# Editing a minibinder against a Streptomyces serine/threonine-protein kinase

The target is a serine/threonine-protein kinase from Streptomyces, possibly just one domain of it.

Target sequence: MDELGPDDAREIAGYRLRARLGEGGMGVVYLSHTRGGQPVALKVVRREYAQDQEFRRRFTQEVDAARRVHGAYTAPVLDSFTDGPEPWLAVSYVPGPSLSSAVTRHGALPVPTVLQLLGGIAEALQTIHAAGVIHRDLKPSNVLLASDGPRVIDFGIARA

Starting binder: MIKFKLYEKDGKAILEIEVDKEDLAKTAKGLRKLAKKLSEIKDAKDAILSIARDKDDPDKYIISVTFHAKDMKKLLKEAKEKEEK

All structures and outcomes here are computed predictions, and none has been tested experimentally.

## Helix 1 and the strands near target V114

Q: Trial 1 edits the template, meaning the best design so far, which for now is the starting binder. What does L38F/A47G do?

A: The variant scores far below the template. Binder L38, in helix 1, sits against target V111, V114 and L115, while the loop residue A47 forms a backbone hydrogen bond with target L109. After the edits, no reliable binding pose emerges. The ring may crowd its neighbours, or glycine may loosen the loop, but this trial cannot separate the two.

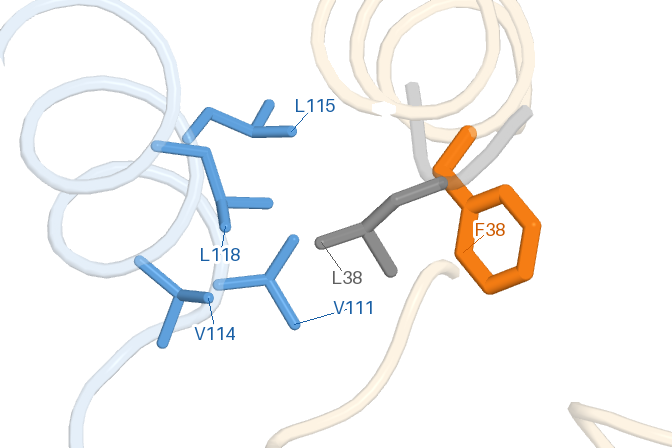
L38F beside target V111, V114, L115 and L118, with the old side chain gray, the new one orange and target residues blue. Throughout, dashed lines are the polar contacts of just the one model drawn; some don't hold up in repeat predictions, and the text doesn't count them.

Q: How does L49F/V65G fare?

A: It is predicted to bind much more weakly. In the template, L49 on strand 3 meets target L99 and L117, and V65 on strand 4 meets target V114. The variant cannot be placed with confidence. Adding a rigid ring and removing a side chain could each disturb this hydrophobic packing.

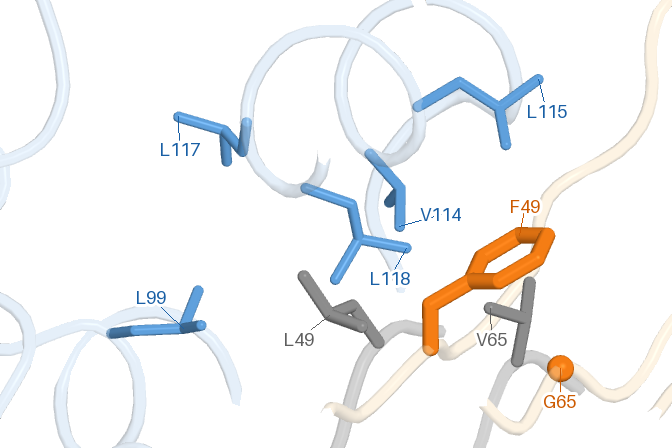
L49F/V65G with target L99, V114, L115, L117 and L118.

Q: What happens with L49M?

A: It comes out behind in the prediction. Methionine keeps target L99 but trades L117 for V114 and L118. The binder shifts, with helix 1 losing contact with target I128 and gaining Q126. Since both residues are hydrophobic, leucine's branched shape probably matters here.

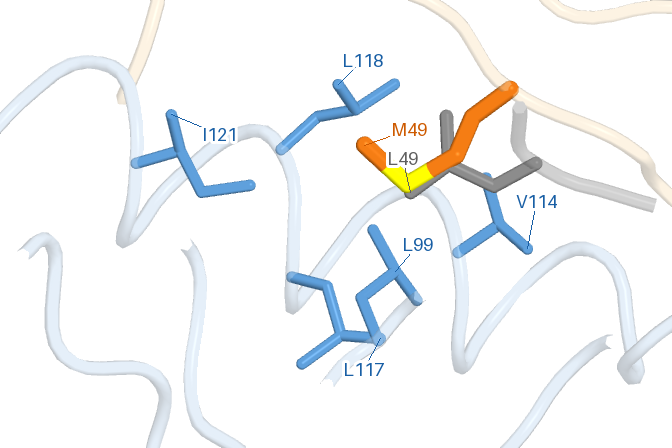
L49M among target L99, V114, L117, L118 and I121.

Q: What about L38Y/I51F?

A: This pair scores far below the template. Aromatic rings replace binder L38, which faces target V111, V114 and L115, and strand 3's I51, which touches target L99 and P140. No dependable pose remains. Either ring could be too bulky for its site.

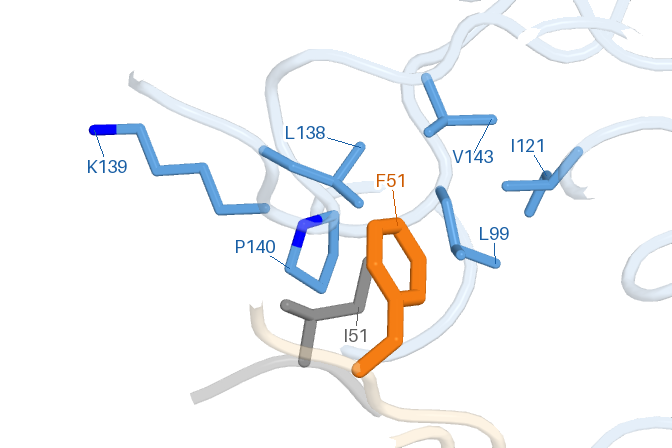
I51F near target L99, L138, K139, P140 and V143.

Q: How does L38A compare?

A: Predicted binding is much weaker. Alanine is probably too short to reproduce leucine's contacts with target V111, V114 and L115, and the pose becomes uncertain. This single edit shows that the binder's position 38 matters in its own right. Together with the aromatic variants, it suggests a need for a medium-sized aliphatic side chain.

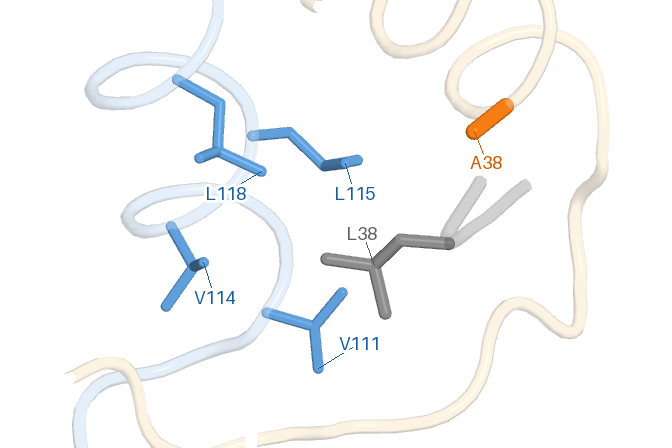
L38A opposite target V111, V114, L115 and L118.

## Helix 1 along target L118 and A122

Q: What comes of R32N/A35M?

A: The variant comes out far behind in the prediction. In the template, R32 lies against target A122 and A35 against target L118, but the edited binder has no trustworthy pose. Asparagine lacks arginine's reach, and methionine may need more room than the helices allow. Either could be responsible.

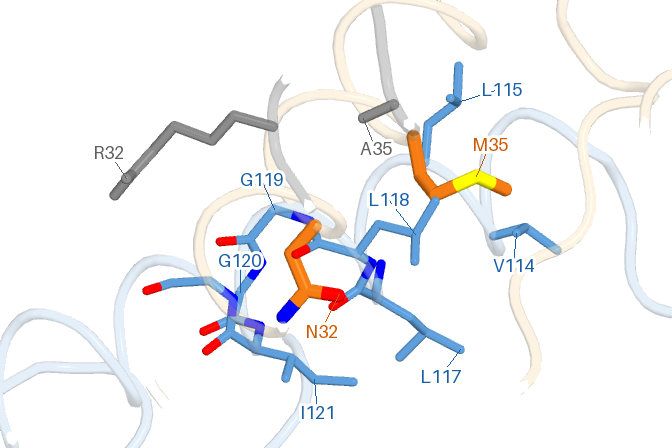
R32N/A35M with target residues including L115, L118, G119 and A122.

Q: Where does A28S/L31D land?

A: It scores below the template. Binder A28 rests on target A122, whereas serine only grazes G119, E123 and Q126. Binder L31 covers target I121 and A122, whereas aspartate finds no lasting partner. The pose also moves. Polar groups probably suit this nonpolar surface poorly, though neither edit is tested alone.

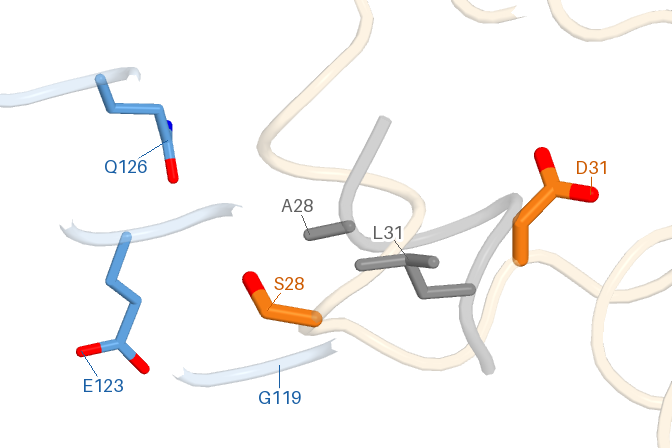
A28S/L31D with target G119, E123 and Q126.

## The strands, the loop at 45–47 and helix 1

Q: What is the effect of I51M?

A: It scores level with the template, which stays in place. Methionine keeps target P140, gives up L99 and reaches L138, K139 and V143, while binder V19 loses target L138. The site seems to accept a flexible hydrophobic chain, without rewarding its wider reach.

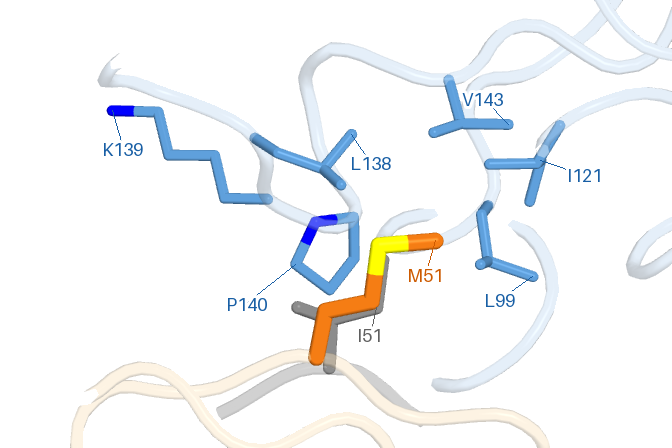
I51M beside target L99, L138, K139, P140 and V143.

Q: And D46I?

A: It is predicted to bind far more weakly. The binder's D46 only brushes target A108, L109, P110 and V111, yet with isoleucine there the complex has no convincing pose. Such light contacts don't explain so large a drop. One possibility is that a β-branched, nonpolar residue distorts the loop, whose neighbouring positions hydrogen-bond to the target's backbone.

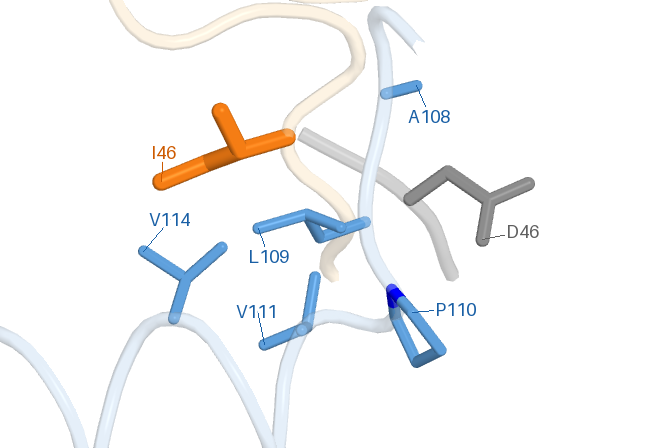
D46I next to target A108, L109, P110, V111 and V114.

Q: How does L31W/I63R do?

A: It comes out about even in the prediction and is not carried forward. Tryptophan retains leucine's contacts with target I121 and A122 and adds L118, L125 and L138. On strand 4, I63 lightly touches target L118 and L138, and arginine skims only L138. Meanwhile, binder L24 loses target L125 and I128. A large ring appears to fit at position 31, but gains and losses may cancel.

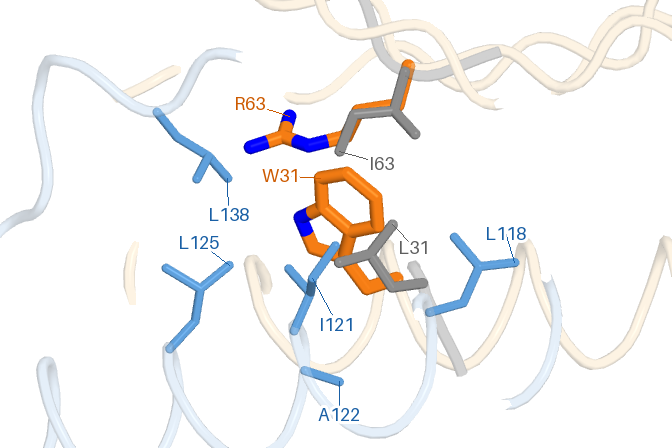
L31W/I63R with target L118, I121, A122, L125 and L138.

Q: What does K45I change?

A: The variant scores below the template. This loop position keeps its backbone hydrogen bond to target V111, and isoleucine adds packing against the same residue. Farther away, binder V19, L24 and T27 lose target L138, I128 and L125, respectively. The local contacts don't account for the decline, though those distant losses might.

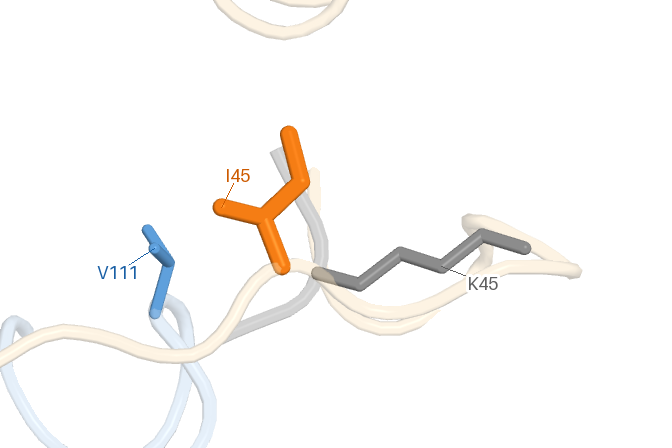
K45I alongside target V111.

Q: How does R32H/L34E turn out?

A: Predicted binding is weaker. Histidine gives up arginine's contact with target A122 and has only glancing contact with G119 and E123. Binder L34 leans on target L118, but glutamate holds on to nothing consistently. Binder L31 also loses target I121. Helix 1 seems to lose hydrophobic grip, and the cost cannot be assigned to one edit.

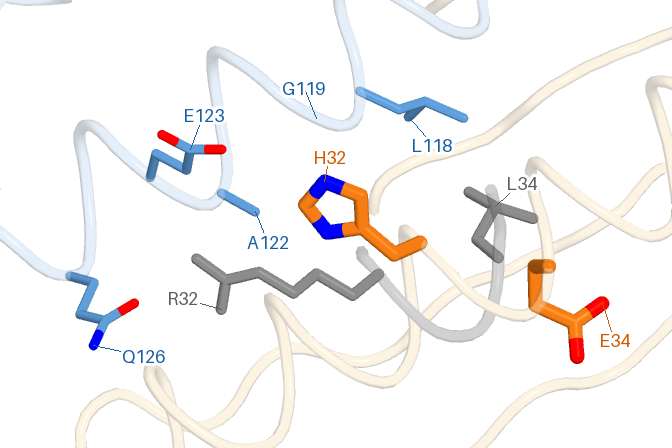
R32H/L34E facing target L118, G119, A122, E123 and Q126.

## The target loops around A108 and H135

Q: What does D46R do?

A: It is predicted to bind more tightly and becomes the template. Where aspartate makes only faint contact, arginine lies along target A108, L109 and P110 and hydrogen-bonds to the backbone of A108. Other contacts rearrange too: binder L49 gains target L118, while V65 loses target V114. Unlike isoleucine, arginine offers an unbranched stem and a polar tip, which may let it cover this surface without upsetting the binder's loop.

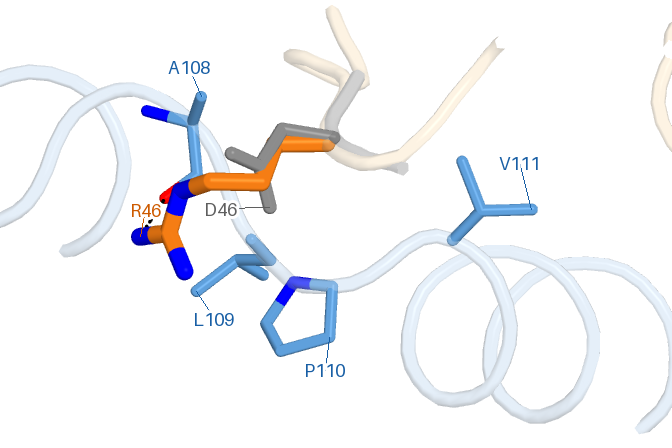
D46R against target A108, L109, P110 and V111.

Q: How does R46K compare with this template?

A: The two score about the same, so R46 stays. Lysine still lies against target A108 and L109, but lacks the P110 contact and the hydrogen bond. That bond therefore looks dispensable. What the two residues share, a long flexible chain with a positive end, is the likelier advantage over aspartate and isoleucine.

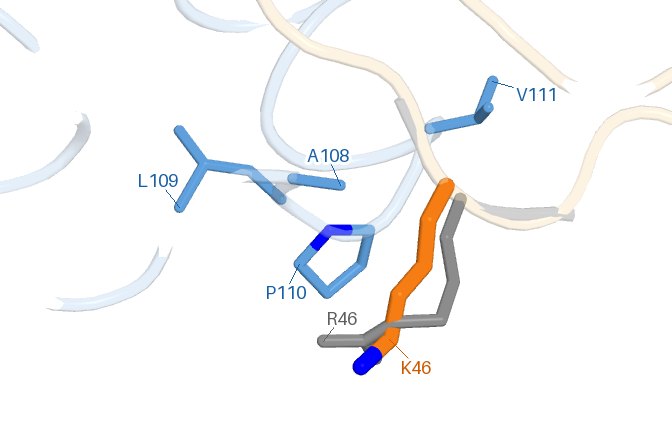
R46K by target A108, L109, P110 and V111.

Q: What happens with L24N/Y61M?

A: The pair comes out ahead in the prediction and is carried forward. In the template, helix 1's L24 touches target I128, H129 and R136. Asparagine instead meets L125, I134 and H135, and hydrogen-bonds to the backbone of H135. On strand 4, methionine preserves Y61's packing with target L138 but loses its hydrogen bond to that residue's backbone. Binder E22 also gains target I134. The asparagine may anchor the helix to the target's loop, but neither edit is isolated.

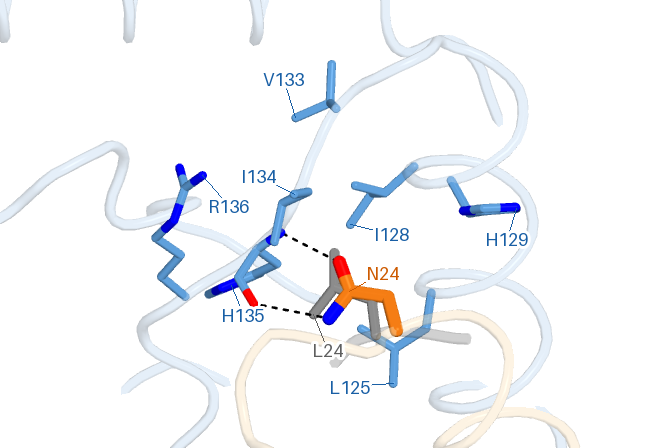
L24N with target L125, I128, H129, I134, H135 and R136.

## The whole interface

The best design overall carries L24N/D46R/Y61M. It scores far above the starting binder, and its interface is predicted with confidence.

Final binder: MIKFKLYEKDGKAILEIEVDKEDNAKTAKGLRKLAKKLSEIKDAKRAILSIARDKDDPDKMIISVTFHAKDMKKLLKEAKEKEEK

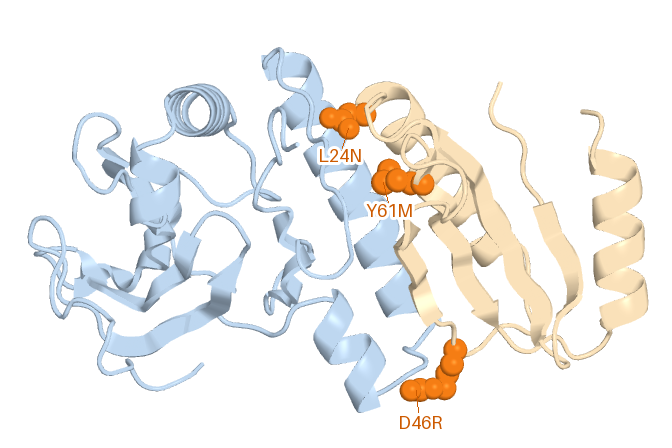
The final complex, with the target pale blue, the binder pale orange and the side chains changed by L24N/D46R/Y61M as orange spheres.

The predictions favor a closely fitted hydrophobic center. Binder L38 covers target V111, V114 and L115, and binder L49 covers target L99, L117 and L118. Both do best as leucine, with single edits to support each. Paired trials suggest keeping binder positions 31 and 34 hydrophobic and retaining the small alanines at 28 and 35, facing target A122 and L118. Position 51 accepts isoleucine or methionine near target P140.

Around that center, the predictions favor polar side chains. Binder position 46 prefers arginine or lysine along target A108 and L109, between the backbone hydrogen bonds made by binder K45 and A47. N24, bonded to the backbone of target H135, is favored in combination with M61 on target L138. The final model also has salt bridges from binder E22, R32 and R53 to target R136, E123 and D137, respectively, though their individual worth is untested.

The edits to avoid, by these predictions, are alanine at binder position 38, methionine at 49 and isoleucine at 45 or 46. Aromatic rings at 38, 49 or 51, acidic residues at 31 or 34, shorter replacements for R32 and glycine at 47 or 65 also look unfavorable, although that evidence comes only from paired edits.